# A helical minibinder at the surface of a methyltransferase

The target was a methyltransferase from Mycobacteriaceae. Its site combined helices, strands and loops, with aromatic and aliphatic side chains lying near charged ones.

Target sequence: MFRSRRHHILIEAGTYKGETTAFFAQHAEHVYSVELHQELFAAAEKRFAAQSNVTLIHGDSLIEIPKLVANCQGDPPLVFLDGHFSGMGTAEGIEMEPAESTLRKLTDVAPPGTTIVIDDLRLFGSGLAGFPQLDTITAAARTAFPRAVIRTGLDSIVIEVASEG

The starting design was an 86-residue minibinder: NDEEDERAIALARQMRAAFRAGDRAAYNDLFEQFKDVVLSPDTDEKLESIYEKVKARRDAEGTEEAEEFAEFVRLAQIAMRIEYGN

Structure prediction before any mutation:
């Protein structure tokens, strides 16, 4: 039985080299991908120049992701927070937990039906910067979205933002 | 079961080859077959079982190719959430 697509839009925190971006562009109708570092952004622009369903944004994911999600009212997106965002895009000392900070910012803007994926779960609790204990990030998810369905597995946390009625 | 898991893993290998070749039609057909194998009341358990087998093989082989395949399998399962959520 064929099912309708659950999400038309994917929003990715951290383009990095663009491998994940390219993969998701094959599944989503449109991909927005945010990259902080100029050199990585410039390379990604070149890589995706002919890909009309990919929009690259040079900016801070902590600022840009909530703006993008806020514009998806009525068309809830899939938000993908990959391991490169959590570990490599982290502002040291000041922004120790970028995934947790993003969740907090999404509380007020994520429409019901939004899916949030926090990837590379095995790195949480490893001692790497930007990867706090697993209990910390799961508690943050439950605090940000107390009525959401939250699952762990496949090396990720999946948050399905609930409708309130 | 183990036979369905092996079929899903074999499909995932073909999906990766089609993706790398830029063959969108082949990729889409294979992804539909992959969905047919894994979608059930037990989908979450089945996906986890498949991923655990792939990770075990990655660890035993220790090659970059095995690492890349394990990552591809994980991404394919995330793609299920884009296209099929419940």
């Amino acid at each position: 039985m064929f099912r309708s697509r659950r999400h038309h839009i994917l929003i990715e925190a951290g383009t990095y080299k663009g491998e994940t971006t390219a993969f998701f562009a094959q599944h989503a109708e449109h991909v927005y991908s945010v990259e902080l570092h100029q050199e990585l952004f410039a390379a990604a622009e070149k890589r995706f120049a002919a890909q009309s369903n990919v929009t690259l944004i040079h900016g801070d994911s902590l600022i840009e992701i909530p703006k993008l999600v806020a514009n998806c009212q009525g068309d809830p997106p899939l938000v993908f927070l990959d391991g490169h965002f959590s570990g490599m895009g982290t502002a040291e000392g000041i922004e120790m937990e970028p995934a947790e900070s993003t969740l907090r910012k999404l509380t007020d803007v994520a429409p019901p039906g939004t899916t949030i994926v926090i990837d590379d779960l095995r790195l949480f609790g490893s001692g790497l910067a930007g990867f706090p204990q697993l209990d910390t990030i799961t508690a943050a998810a439950r605090t940000a979205f107390p009525r959401a369905v939250i699952r762990t597995g496949l090396d990720s946390i999946v948050i399905e933002v609930a409708s309130e009625g | 079961n183990d036979e369905e898991d092996e079929r899903a893993i074999a499909l995932a290998r073909q999906m990766r080859a089609a993706f790398r070749a830029g063959d969108r039609a082949a990729y889409n057909d294979l992804f539909e077959q992959f969905k047919d194998v894994v979608l059930s009341p037990d989908t979450d358990e089945k996906l986890e079982s498949i991923y655990e087998k792939v990770k075990a093989r990655r660890d035993a082989e220790g090659t970059e190719e095995a690492e890349e395949f394990a990552e591809f399998v994980r991404l394919a399962q995330i793609a299920m959430r884009i296209e099929y959520g419940n």

All structures and outcomes came from computer modelling of the interface, without experimental confirmation. Each trial altered the working design, meaning the best so far, and was compared with it.

## Binder helices 2 and 4

In trial 1, Asn28Gln scored about level with the starting design and was not kept. Asn28, on binder helix 2, had no consistent partner, whereas the longer glutamine hydrogen-bonded to the backbone of target Gln26. Binder Arg24 meanwhile lost its packing against Gln26, so one contact may have offset the other.

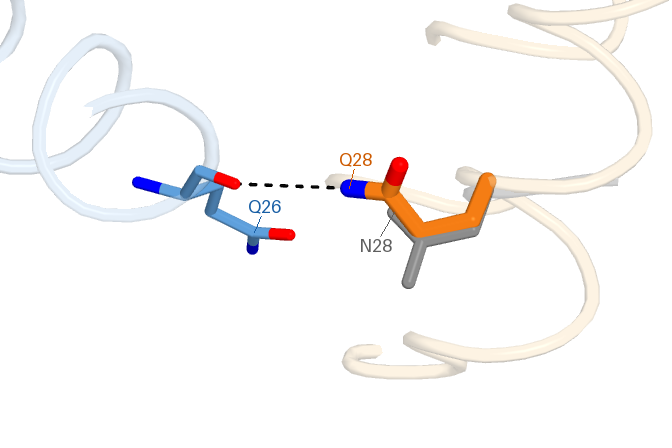
Asn28Gln beside target Gln26, with the old side chain in gray, the new one in orange and the target residue in blue. Here and below, any dashes link polar atoms that lie close in one sampled model; some don't hold up in repeat predictions, and the text doesn't count them.

With Glu83Met in trial 2, the modelled interface improved, and the change was kept. Glu83, on helix 4, had hydrogen-bonded to target His27. Methionine instead nestled among target His7, Phe24, His27, Ala28 and Leu78, while its backbone hydrogen-bonded to that of target Arg6. A flexible, nonpolar side chain probably suited these aromatic and aliphatic surroundings better than a carboxylate, which is costly to remove from water.

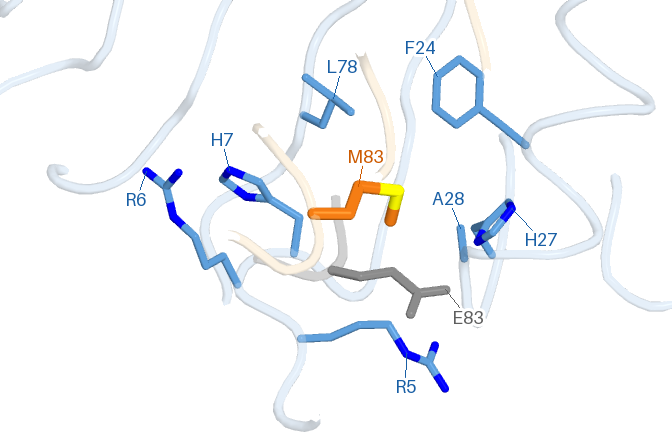
Glu83Met among target Arg6, His7, Phe24, His27, Ala28 and Leu78.

Trial 3, Arg74Lys, gave higher predicted affinity and joined the working design. The arginine on helix 4 had formed a salt bridge with target Asp119 and a hydrogen bond to the backbone of target Leu154. Lysine gave up that hydrogen bond but paired with target Asp119, Asp120 and Asp155. Its compact charged group may have fitted this acidic cluster well enough to outweigh repulsion from nearby target Arg122.

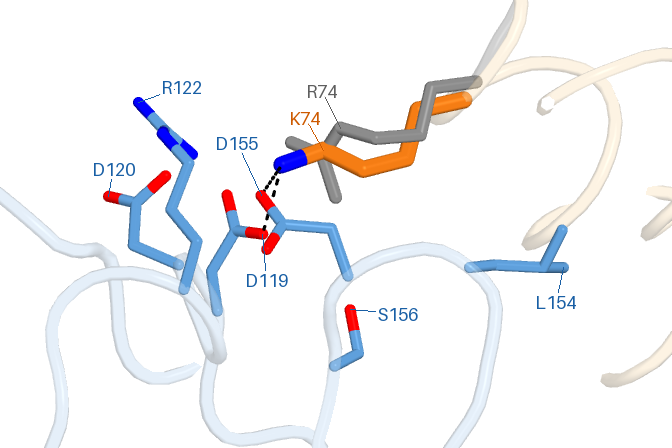
Arg74Lys with target Asp119, Asp120, Arg122, Leu154 and Asp155.

Ala79Gly, in trial 4, scored below the working design and was dropped. Alanine had rested against target Phe23 and His27, while glycine only grazed Phe23 and Phe24. Removing the methyl group probably cost packing, and glycine's greater backbone freedom may also have destabilized helix 4.

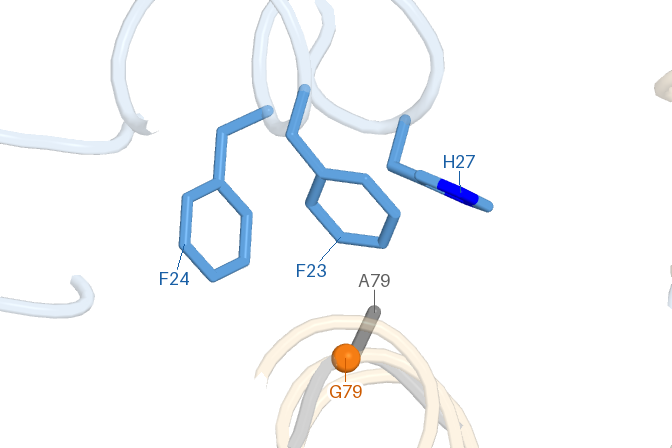
Ala79Gly opposite target Phe23, Phe24 and His27.

In trial 5, Ala76Arg made the modelled interface deteriorate sharply, so alanine stayed. Both side chains touched target Phe23, but with arginine, binder Phe72 lost that ring, and binder Tyr27 and Ala79 lost their packing against target His27. New salt bridges elsewhere, to target Arg122 and Arg151, did not compensate. The bulky, charged residue may have shifted helix 4 on this aromatic surface.

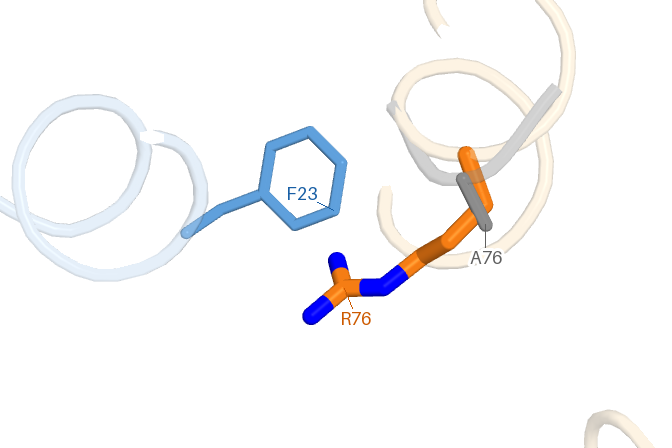
Ala76Arg beside target Phe23.

## Helix 4 and the binder's tail

Gly85Pro was predicted to strengthen binding in trial 6 and was carried forward. Glycine, in the loop after helix 4, had only brushed target Arg6. Proline lay against target Ser4 and Arg5, and binder Leu75 gained contact with target Phe24. The benefit may have come from a small adjustment in how this particular design sat on the target.

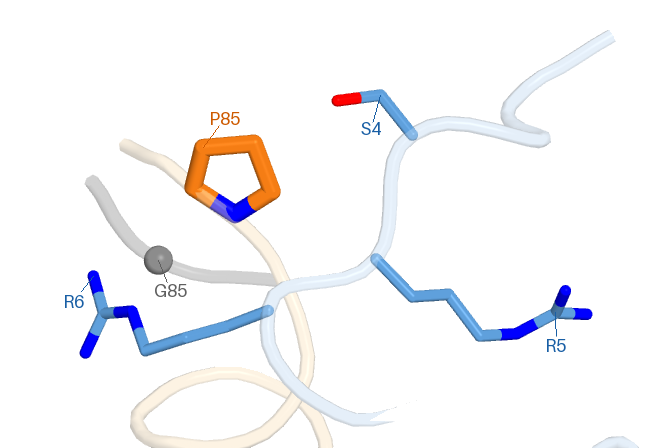
Gly85Pro alongside target Ser4, Arg5 and Arg6.

Trial 7 combined Gln77Asn and Ile82Val, scored above the working design, and replaced it. Each change shortened a helix 4 side chain while preserving its partners: target Leu154 for Asn77, and target Leu78, Thr115 and Val158 for Val82. Elsewhere, binder Asp44 gained a salt bridge to target Arg151, and binder Glu48 and Ile78 reached target Gly153 and Val117, respectively. Some contacts with target Ser4, Phe24 and His27 disappeared. Smaller side chains perhaps let the binder settle toward the target's strands, but neither change could be credited alone.

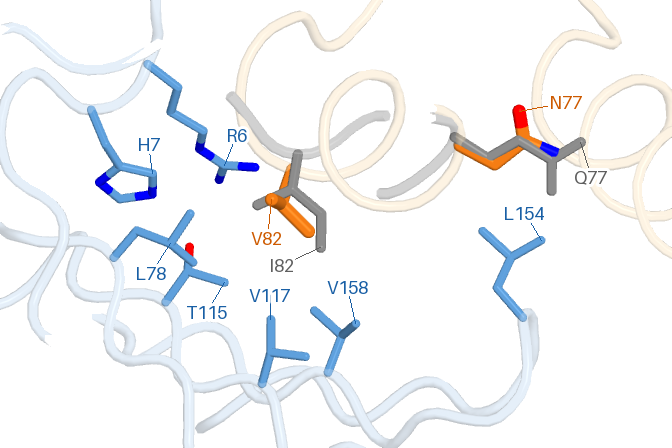
Gln77Asn and Ile82Val with target Leu78, Thr115, Val117, Leu154 and Val158.

Predicted affinity hardly moved with Arg81Met in trial 8, and the change was set aside. Arg81, on helix 4, had leaned on target Leu154 and Arg151, bringing positive charges together. Methionine removed that repulsion and still met Leu154, but binder Lys74, Ile78 and Val82 each lost some packing, which may have cancelled any benefit.

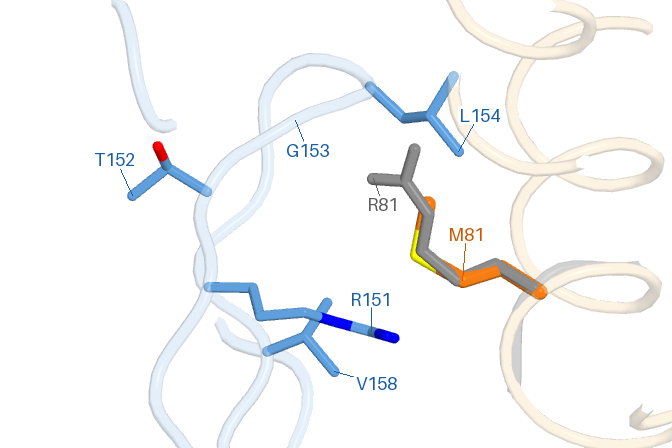
Arg81Met near target Arg151, Leu154 and Val158.

Trial 9 paired Phe19Met with Pro85Met and scored about the same as the working design, which stood. On helix 1, Met19 preserved phenylalanine's contacts with target Phe23 and Gln26 but lost Ala22. In the tail, Met85 only skimmed target Arg6, where proline had by then been resting. Both positions seemed tolerant, although opposing effects could not be excluded.

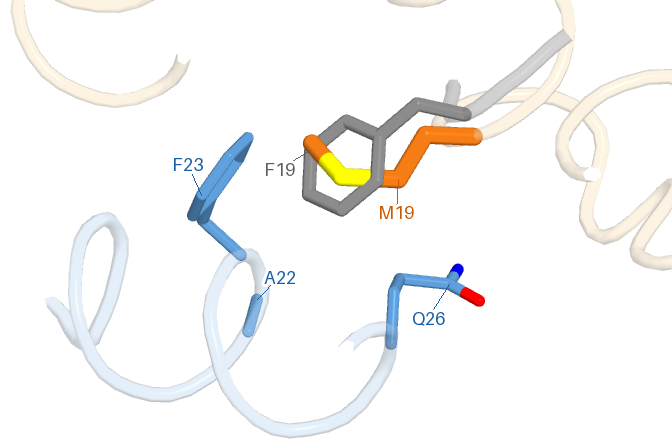
Phe19Met facing target Ala22, Phe23 and Gln26.

Ile78Pro, in trial 10, scored far below the working design and was rejected. Binder Ile78 had sat against target Val117 and Leu154. The variant could not be placed reliably on the target, so its contacts were unknown. Proline lacks the amide hydrogen needed for helical hydrogen bonding, and within helix 4 it probably distorted the binder's main contact surface.

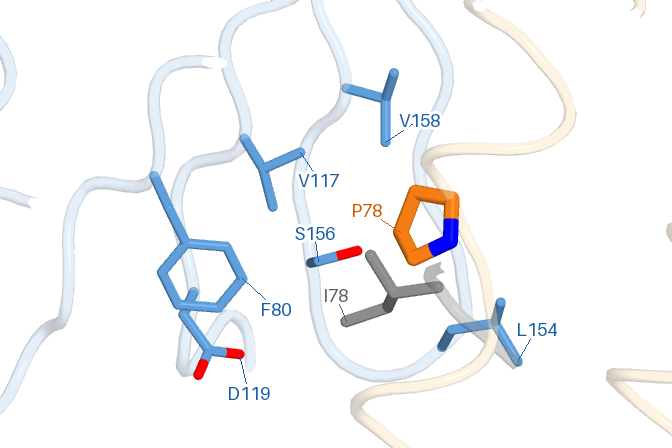
Ile78Pro, superimposed on the earlier design's pose, with target Phe80, Val117, Leu154 and Val158.

In trial 11, Arg24Leu and Arg81Asp together left predicted affinity essentially unchanged, and neither was adopted. Leu24, on helix 2, settled against target Gln26, which arginine had scarcely reached. Asp81 turned the repulsion with target Arg151 into a salt bridge, but binder Asp44 lost its own bridge to that residue, and binder Glu48 lost packing against target Gly153 and Leu154. Arg151 seemed merely to have exchanged partners.

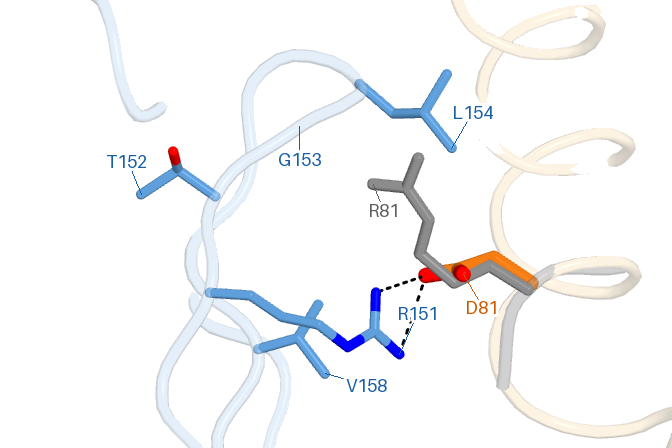
Arg81Asp with target Arg151, Gly153 and Leu154.

Arg81Met returned in trial 12 alongside Pro85Gly; the pair roughly tied with the working design and was not kept. Met81 again touched target Leu154 without Arg151, and Gly85 traded proline's contact with target Arg6 for a faint one with Arg5. Binder Glu48 and Lys74 also lost some packing. The contacts did not explain why undoing the earlier proline change carried no evident cost in this combination.

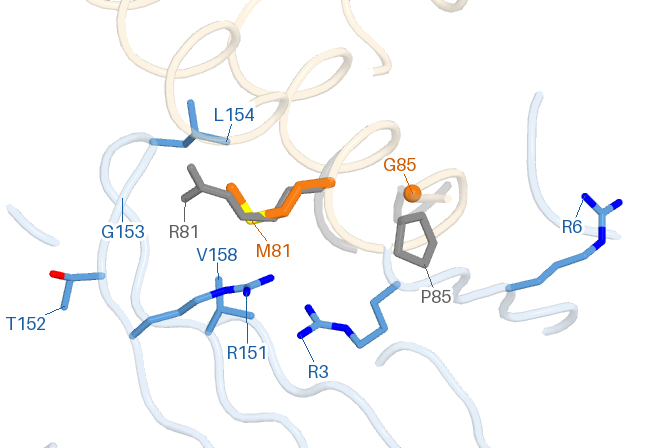
Arg81Met and Pro85Gly with target Arg3, Arg6, Arg151 and Leu154.

## Helix 3 and the target's Leu154 loop

Trial 13, Leu47Asp, was predicted to weaken binding and was discarded. Both residues touched target Leu154, but aspartate put a charge against a hydrocarbon side chain, probably a poorer match than leucine. Binder Asp44 and Arg81 also lost their contacts with target Arg151.

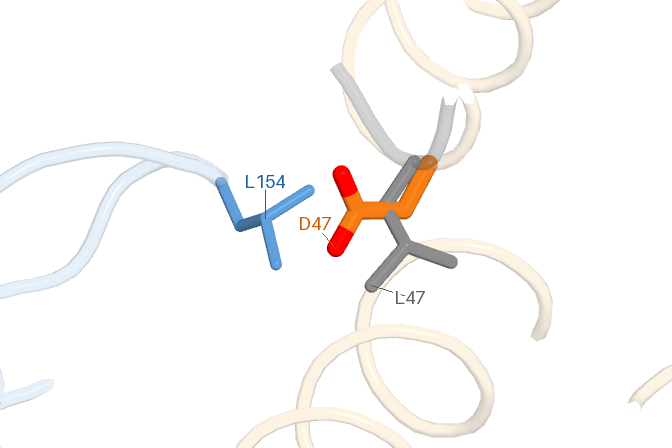
Leu47Asp beside target Leu154.

One helical turn along, Tyr51Asp made little difference to predicted affinity in trial 14, and tyrosine remained. Its ring had lain against target Leu154 and Asp155, whereas aspartate reached only Leu154. The ring therefore appeared dispensable, suggesting that binder residues sharing a target partner need not matter equally.

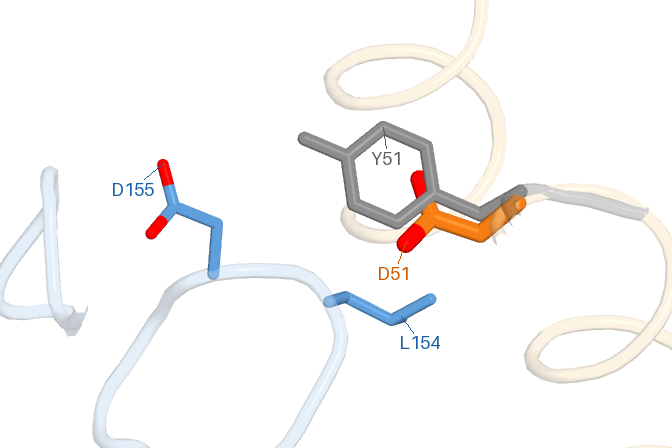
Tyr51Asp beside target Leu154 and Asp155.

Predicted affinity was lower with Leu47Gly in trial 15, so leucine was retained. Glycine made only marginal contact with target Leu154. Binder Lys74 also lost its salt bridge to target Asp120 and its packing against Asp155, and binder Ile78 parted from target Val117. Taken with the aspartate result, this suggested that nonpolar bulk at position 47 helped seat the binder.

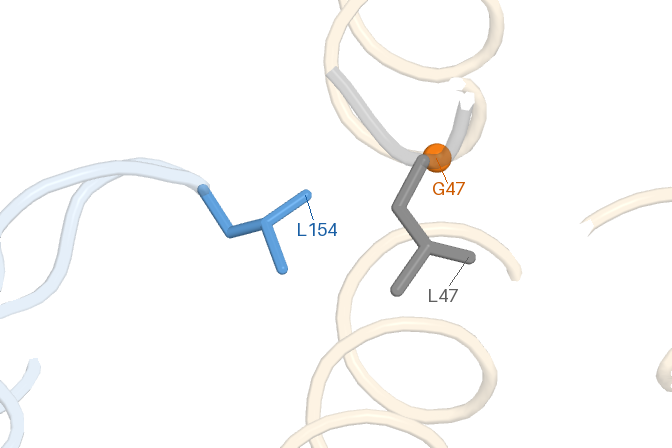
Leu47Gly beside target Leu154.

## The surface of helix 2

The charge reversal Glu32Arg, in trial 16, scored on a par with the working design and was passed over. Neither side chain held a consistent contact with the target, which probably explained the indifference. Elsewhere, binder Tyr84 gained a hydrogen bond to target Arg5, while binder Arg81 lost packing against target Arg151.

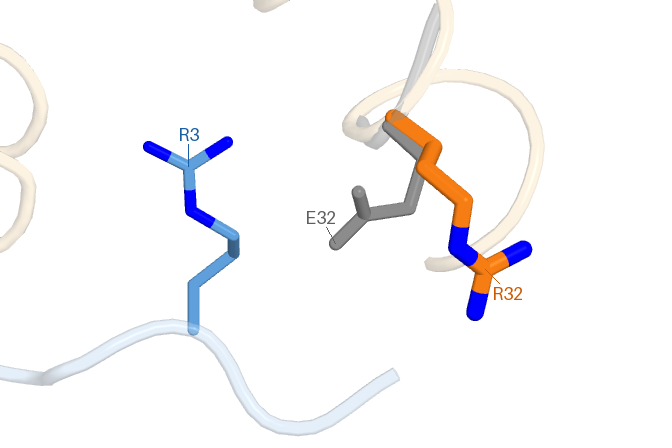
Glu32Arg shown with target Arg3.

In trial 17, Arg24Glu left the modelled interface about as good as before and was not adopted. Arginine had made only glancing contact with target Ala25, Gln26 and Gln51, and glutamate only with Gln26. Beside these uncharged residues, the sign of the charge apparently mattered little.

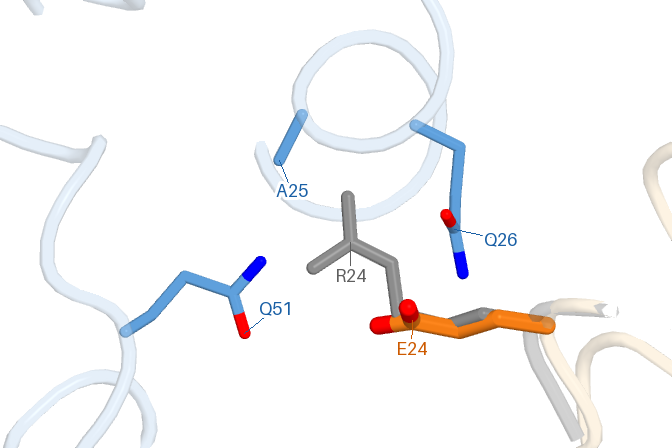
Arg24Glu near target Ala25, Gln26 and Gln51.

## The interface as a whole

The best design overall emerged from trial 7 and carried Arg74Lys, Gln77Asn, Ile82Val, Glu83Met and Gly85Pro. It scored far above the starting design, and its interface was predicted with confidence.

Final sequence: NDEEDERAIALARQMRAAFRAGDRAAYNDLFEQFKDVVLSPDTDEKLESIYEKVKARRDAEGTEEAEEFAEFVKLANIAMRVMYPN

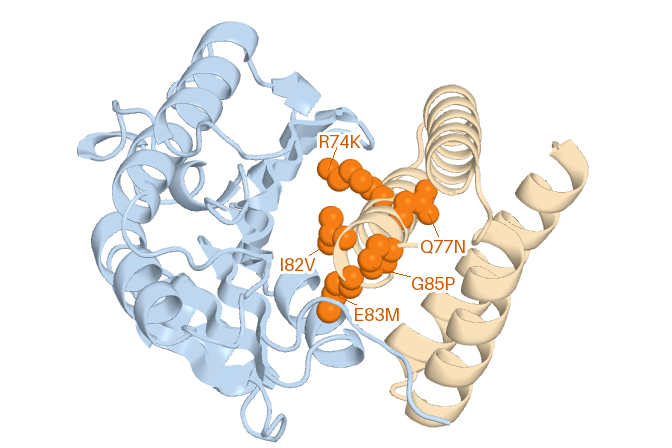
The whole final complex, with the target in pale blue, the binder in pale orange and the side chains that differ from the start as orange spheres.

The predictions favored a binder whose intact helix 4 carried most of the interface. They preferred methionine to glutamate at 83, among target Phe24, His27, Ala28 and Leu78, and lysine to arginine at 74, facing target Asp119, Asp120 and Asp155. Small alanines suited 76 and 79 against target Phe23, while nonpolar binder Ile78 and, from helix 3, Leu47 met target Leu154. The shorter Asn77 and Val82 were favored as a pair. Proline at 85 helped when introduced but appeared replaceable in later combinations.

Binder positions 19, 24, 28, 32, 51 and 81 tolerated the changes tried, some only tested in pairs, without any clear gain. The predictions argued against proline at 78, a bulky charged residue at 76, glycine at 47 or 79, and an acidic side chain at 47.